# Nanobody mutations against a Meiothermus YlxR domain-containing protein

Target, a YlxR domain-containing protein from Meiothermus: MPGKHIPIRQCVACRTRRPKRELLRIVLGEAGPVIDPTGRRPGRGAYVCPDNPECWSEKKLRRFAGAKATELSQALRTLLEGLLPRPS

Starting nanobody (VHH), numbered sequentially along the chain: QVQLQESGGGLVQAGGSLRLSCVASGRIDDDYAMVWFRQAPGKERKFVAAILGIFIRYAESVKGRFTISRDNAKNTVHLQMNSLKPEDTAVYYCHSRDVNTGAEYWGKGTQVTVSS

Backbone model:
Amino acid sequence: MPGKHIPIRQCVACRTRRPKRELLRIVLGEAGPVIDPTGRRPGRGAYVCPDNPECWSEKKLRRFAGAKATELSQALRTLLEGLLPRPS
Amino acid sequence: QVQLQESGGGLVQAGGSLRLSCVASGRIDDDYAMVWFRQAPGKERKFVAAILGIFIRYAESVKGRFTISRDNAKNTVHLQMNSLKPEDTAVYYCHSRDVNTGAEYWGKGTQVTVSS
Repeated sequence: MPGKHIPIRQCVACRTRRPKRELLRIVLGEAGPVIDPTGRRPGRGAYVCPDNPECWSEKKLRRFAGAKATELSQALRTLLEGLLPRPS
Repeated sequence: QVQLQESGGGLVQAGGSLRLSCVASGRIDDDYAMVWFRQAPGKERKFVAAILGIFIRYAESVKGRFTISRDNAKNTVHLQMNSLKPEDTAVYYCHSRDVNTGAEYWGKGTQVTVSS
């Protein structure tokens, strides 16, 4: 029998499929994008790689966030930049 | 404003264990990323582990040996370090980042020394 179910989600920016627990949830609220680290906020959510700065670019986020992509890009950079392991 | 204080460092033999704690002076909860970094003498500060909501992440060099955990009721983050190696010798820093503003806070560090 399979050992466990691992929920898989696709990053909205790079389209990579990863376990849900490896992705950061984002909700687009009426007042703008909300970063949802627990996954408990109400609303429709999307997922983004927290460990790949290319996934935080405005251009790659526009399909999901539309006019709010610039704001989301800045929020992600402000939160995540410098938090990730350095590439070797 | 948040102030962070690490504790639990010390001298330990290779293969041993230590548990680091980081106590915050203000409220920390799921709206804060909590991160452990370490810095060996003459080296750059390196990522060790992070907890942000349900997201937990480890550096490859410590995966399977270290465990990060968070106790929001006590404003405390822990780093359980097992199977310690001399290469784990460093000053360990607690770091937090506000999810909403990105404001950063650092502790003063705690020394961990692993002897062979």

All structures and binding outcomes here are computed predictions, not assay measurements.

## Round 1: D29→S + I54→E + V99→I

In the starting nanobody, the initial reference, D29 has no steady contact, I54 grazes target R21, P37 and T38, and V99 packs against target I35, P37 and L79. The variant is predicted to bind much less tightly. It has no reliable pose, and the three effects cannot be separated.

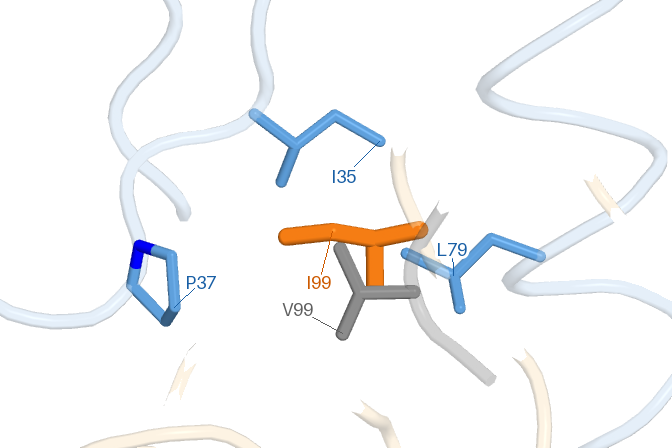
V99→I near target I35, P37 and L79, with the old side chain gray, the new one orange and target residues blue. Only one of the repeated predictions is pictured each time, with dashes for its possible hydrogen bonds; some don't hold up in repeat predictions, and the text doesn't count them.

## Round 2: G53→I

CDR2's G53 lightly touches target P37 and T38. On this prediction, G53→I would weaken binding. The pose becomes uncertain; a branched side chain may be hard to accommodate with the rest of the binder unchanged.

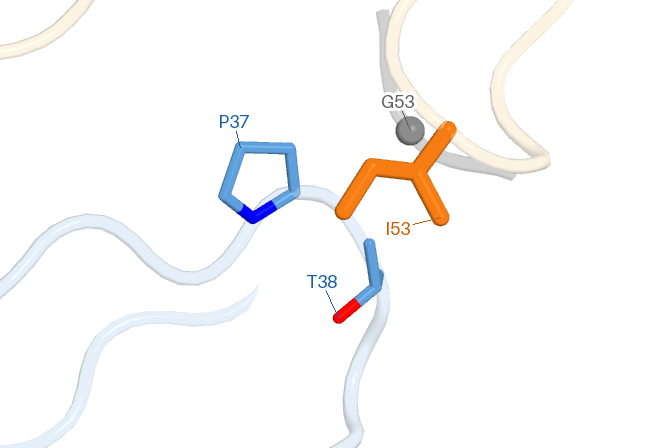
G53→I overlaid on the reference pose, beside target P37 and T38.

## Round 3: D30→Y

CDR1's D30 rests against target T38. There is reason to expect that D30→Y makes binding weaker. No dependable pose emerges. Tyrosine adds bulk and removes a negative charge, which may suit the nearby target R40 poorly.

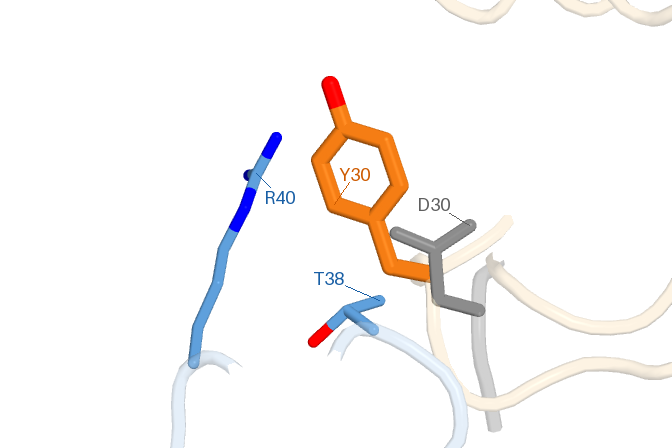
D30→Y beside target T38 and R40.

## Round 4: G53→R + D98→N

G53 brushes target P37 and T38, while CDR3's D98 has no lasting contact. The variant is expected to bind far less tightly, and its placement is unresolved. Both mutations make the binder more positive, possibly a drawback against an arginine-rich target.

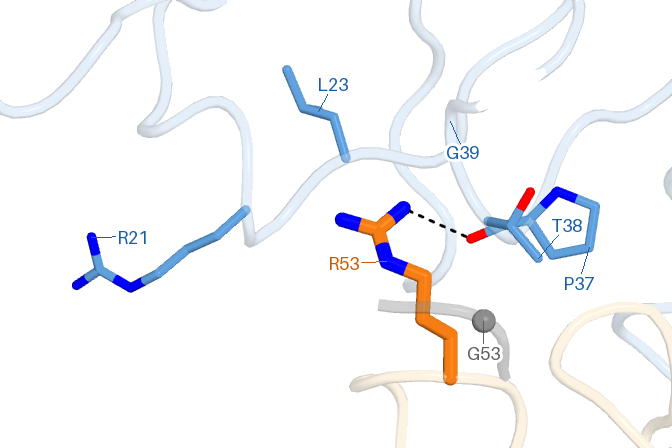
G53→R near target R21, P37 and T38.

## Round 5: R57→L

CDR2's R57 skims target P50, D51, L84 and P85. On this prediction, R57→L would make binding weaker. The model finds no convincing pose. Leucine may give up an attraction to the acidic target D51, though such light contacts are thin evidence.

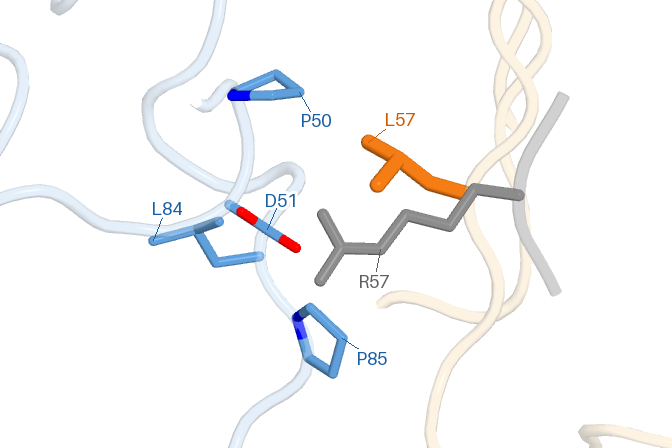
R57→L near target P50, D51, L84 and P85.

## Round 6: R57→M + R97→S + G102→Y

R57 lies loosely by target P50, D51, L84 and P85. CDR3's R97 hydrogen-bonds to the backbone of target L79 and E81, and G102 grazes target T78. A large loss of binding is expected, with no trustworthy pose. Serine is probably too short to replace R97's bonds, but any of the three mutations could contribute.

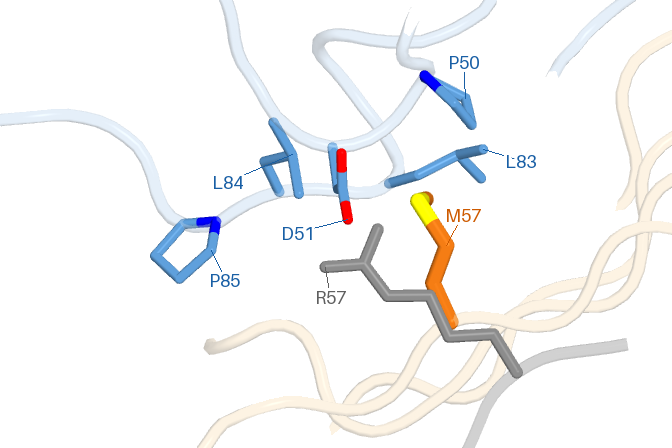
R57→M near target P50, D51, L84 and P85.

## Round 7: L52→Y + V99→W

L52 and V99 both pack against target P37 and L79, and V99 also reaches I35. The variant is predicted to bind much less tightly. It cannot be placed reliably; two large aromatic rings may overfill their shared hydrophobic patch.

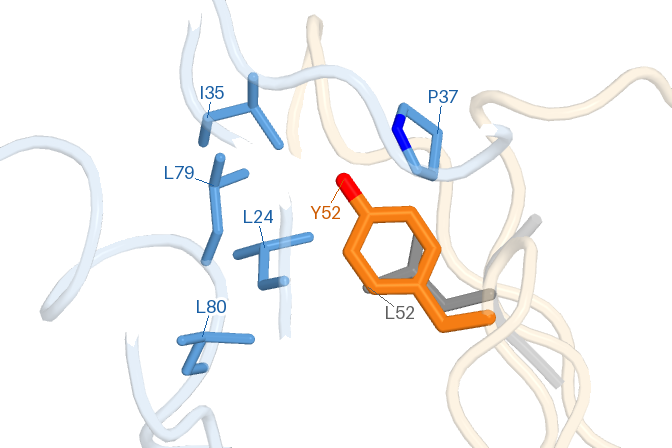
L52→Y near target I35, P37 and L79.

## Round 8: D31→A + V35→A

D31 forms a salt bridge with target R41, and V35 packs against target L83. On this prediction, the pair would weaken binding. Neither alanine holds a steady contact, and R97 loses its bond to the target L79 backbone. Lost charge pairing, lost packing or both could be responsible.

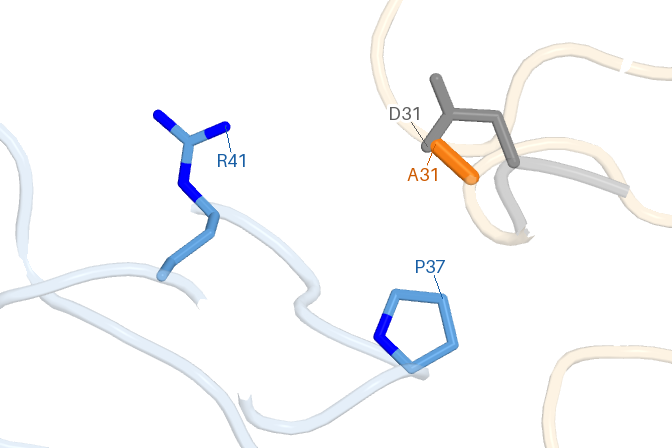
D31→A near target P37 and R41.

## Round 9: R97→L + T101→S

R97 bonds to the backbone of target L79 and E81, whereas T101 has no stable contact. There is reason to expect weaker binding from this pair. The pose is undetermined. Leucine's side chain cannot donate hydrogen bonds, making it the likelier cause.

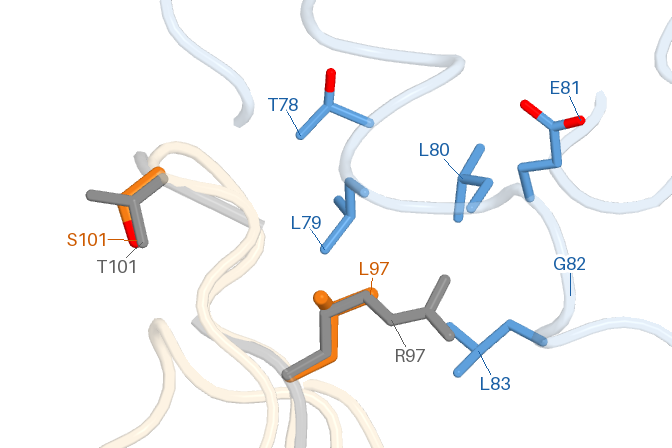
R97→L + T101→S overlaid on the reference pose, near target L79, E81 and L83.

## Round 10: I54→G + V99→I

I54 only brushes target R21, P37 and T38, while V99 sits against I35, P37 and L79. The variant is expected to bind far less tightly and has no dependable pose. V99→I recurs from round 1, but position 54 changes both times, so the cause stays open.

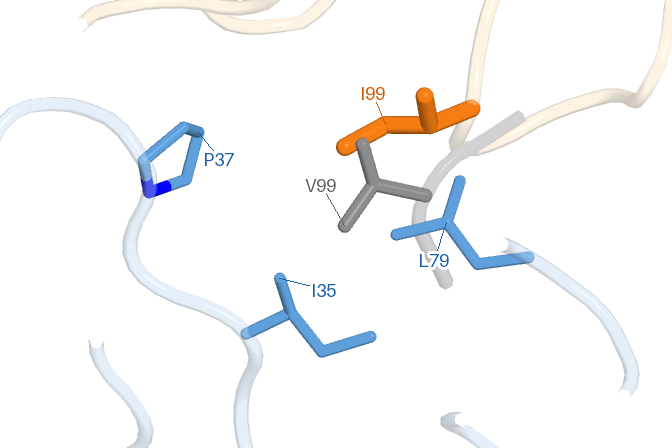
V99→I beside target I35, P37 and L79.

## Round 11: D30→Q + G53→I + F55→W

D30 packs against target T38, G53 grazes P37 and T38, and CDR2's F55 lies against target E22 and P50. On this prediction, the combination would weaken binding. Its pose is uncertain. G53→I alone was already unfavorable, so little can be inferred about the other two.

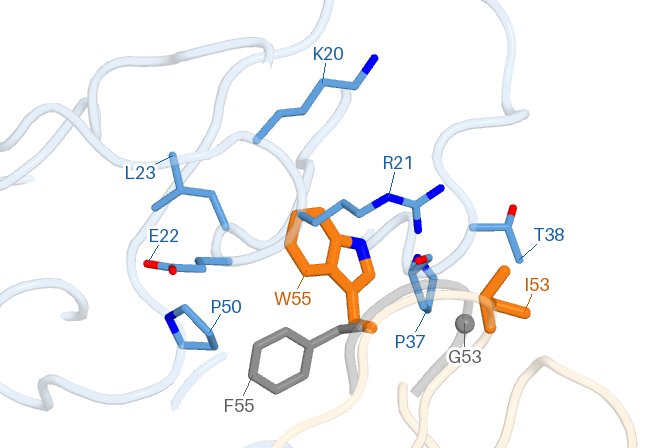
F55→W + G53→I overlaid on the reference pose, near target E22, P37, T38 and P50.

## Round 12: R97→F

R97 reaches the backbone of target L79 and E81. There is reason to expect that R97→F makes binding weaker. No reliable pose results, which suggests that a hydrophobic ring cannot stand in for arginine's hydrogen-bond donors.

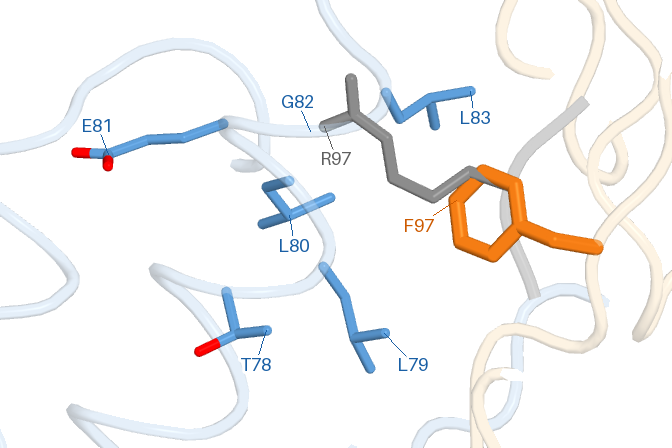
R97→F near target L79, E81 and L83.

## Round 13: F55→K

F55 rests on target E22 and P50. The F55→K variant is predicted to bind less tightly, without a settled pose. Although lysine could in principle pair with E22, this site seems to prefer nonpolar packing.

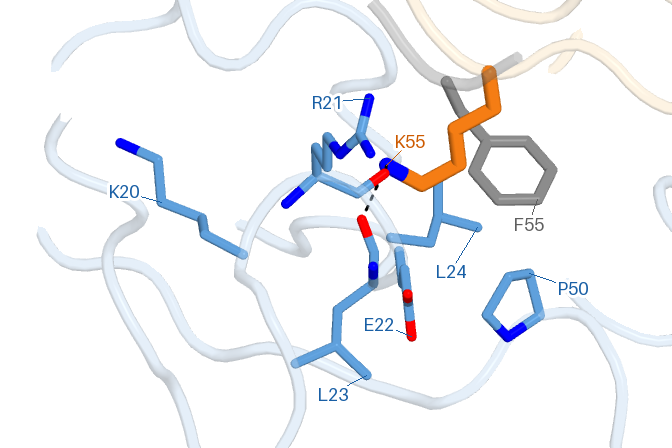
F55→K near target E22, L23, L24 and P50.

## Round 14: R97→L

R97, bonded to the target L79 and E81 backbone, now changes to leucine alone. On this prediction, binding would be much weaker. The pose is again unresolved, consistent with those bonds anchoring CDR3. No contacts explain why the loss was milder alongside T101→S.

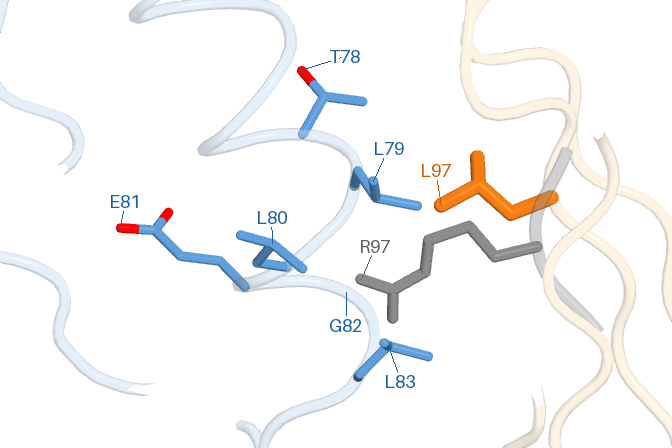
R97→L beside target L79, E81 and L83.

## Round 15: L52→I

CDR2's L52 packs against target P37 and L79. There is reason to expect that L52→I makes binding stronger, and it becomes the reference. I52 keeps both contacts and adds target L83, while D30 gains a salt bridge with target R40. Isoleucine has the same size but branches closer to the backbone, probably fitting this hydrophobic surface better.

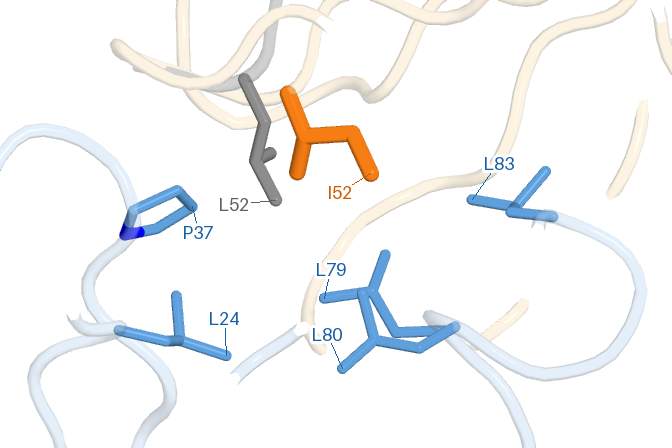
L52→I near target P37, L79 and L83.

## Round 16: F55→L + N100→V

In the new reference, F55 packs against target E22, L23, L24 and P50, and CDR3's N100 hydrogen-bonds to the target I35 backbone. The variant is predicted to bind more tightly, so both mutations carry forward.

L55 retains all but L24, while V100 gives up the hydrogen bond and just grazes target T78. Framework F47 moves from target L83 to L84 and P85. The D30 and D31 salt bridges disappear, and R57 approaches the like-charged target R18. These contacts do not readily explain the gain, and neither mutation is isolated.

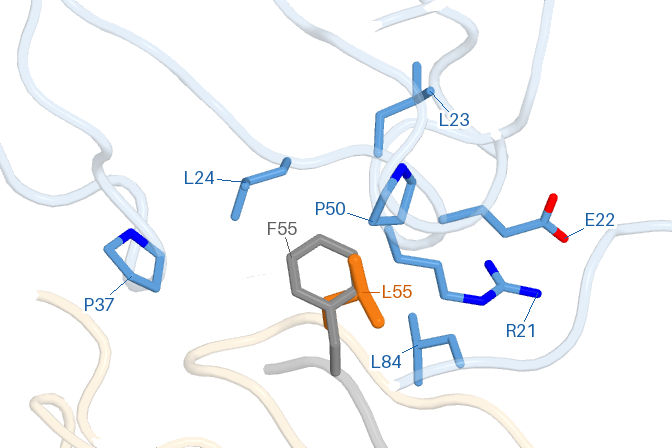
F55→L near target E22, L23, L24 and P50.

## Round 17: G53→I + I54→E + V99→L

G53 lightly touches target P37 and T38. I54 now shares a backbone hydrogen bond with P37 and packs against T38, and V99 contacts P37 and L79. On this prediction, the combination would make binding much stronger, and it becomes the reference.

The pose shifts. I53 packs against target R21, L24 and P37, E54 lies against R21 with a backbone-to-backbone hydrogen bond, and L99 keeps only P37. Binder A33 replaces V35 against target L83, I52 gains P50, and L55 trades L23 for D51.

G53→I and I54→E both appeared in earlier unfavorable variants. The altered CDR2 and shifted pose may now let isoleucine pack productively, though no single mutation can be credited.

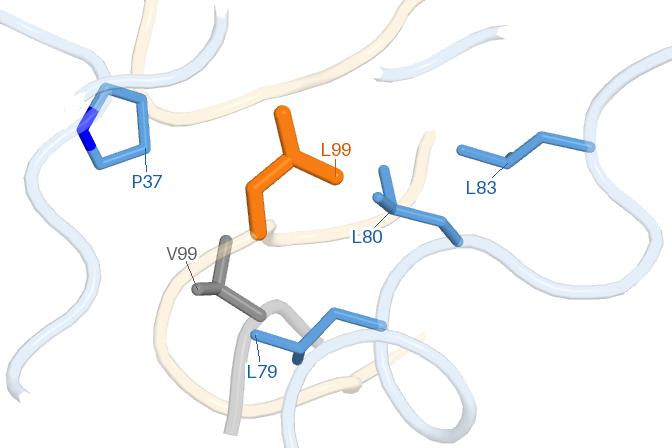
V99→L near target P37, L79 and L83.

## Round 18: A50→L + G102→Y

A50 brushes target L84, and G102 brushes target L79. There is reason to expect that this pair makes binding weaker, so the reference stands.

Y102 packs against target A75, T78 and L79, L50 only grazes L83 and L84, and V35 regains L83. However, binder A33, I52 and I53 lose target L83, L84 and L24, respectively. The added bulk may displace more useful packing than it supplies.

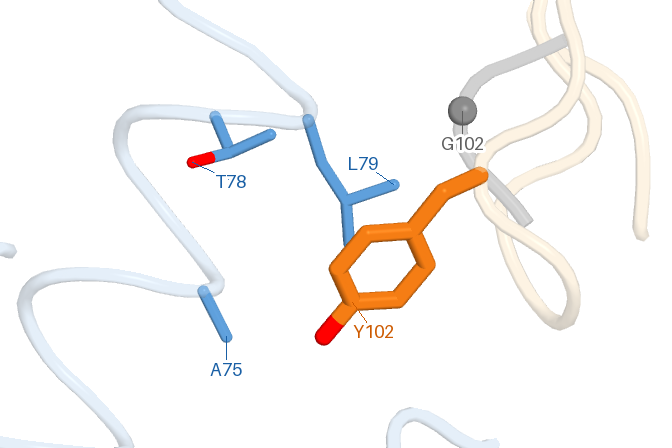
G102→Y near target A75, T78 and L79.

## Overall design and target preferences

The best design comes from round 17 and carries L52→I + G53→I + I54→E + F55→L + V99→L + N100→V. It has a confidently modelled interface and is predicted to bind far more tightly than the start.

Final sequence: QVQLQESGGGLVQAGGSLRLSCVASGRIDDDYAMVWFRQAPGKERKFVAAIIIELIRYAESVKGRFTISRDNAKNTVHLQMNSLKPEDTAVYYCHSRDLVTGAEYWGKGTQVTVSS

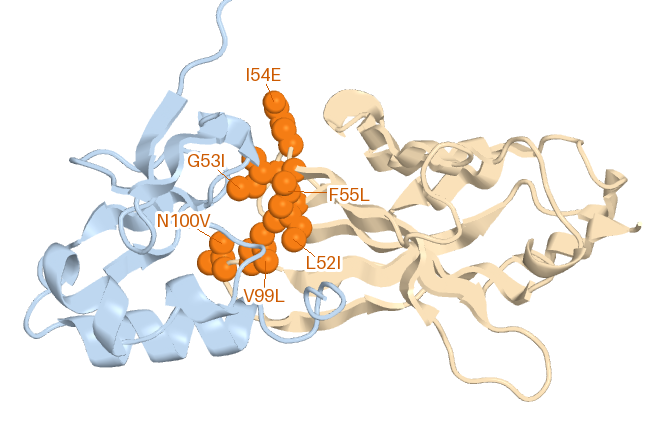
The final complex, with the target pale blue, the binder pale orange and mutated side chains as orange spheres.

The predictions favor medium-sized aliphatic side chains across CDR2: I52 against target P50 and L84, I53 against R21, L24 and P37, and L55 against E22, P50 and D51. Binder L99 and V100 cover target P37, while A33 and F47 meet the L83–P85 stretch. Positions 53, 54 and 99 are best treated as a set.

The modelled polar anchors are R97 bonding to the target L79 and E81 backbone, R57 pairing with target D51, and D30 and E54 engaging target R21 through a salt bridge and a backbone hydrogen bond, respectively. Binder R27 and R57 remain near the like-charged target R40 and R18.

The predictions argue against replacing R97, or introducing leucine at 57, tyrosine at 30 or lysine at 55. Paired bulky substitutions at 52 and 99, or at 50 and 102, are also disfavored, as is trimming both 31 and 35 to alanine.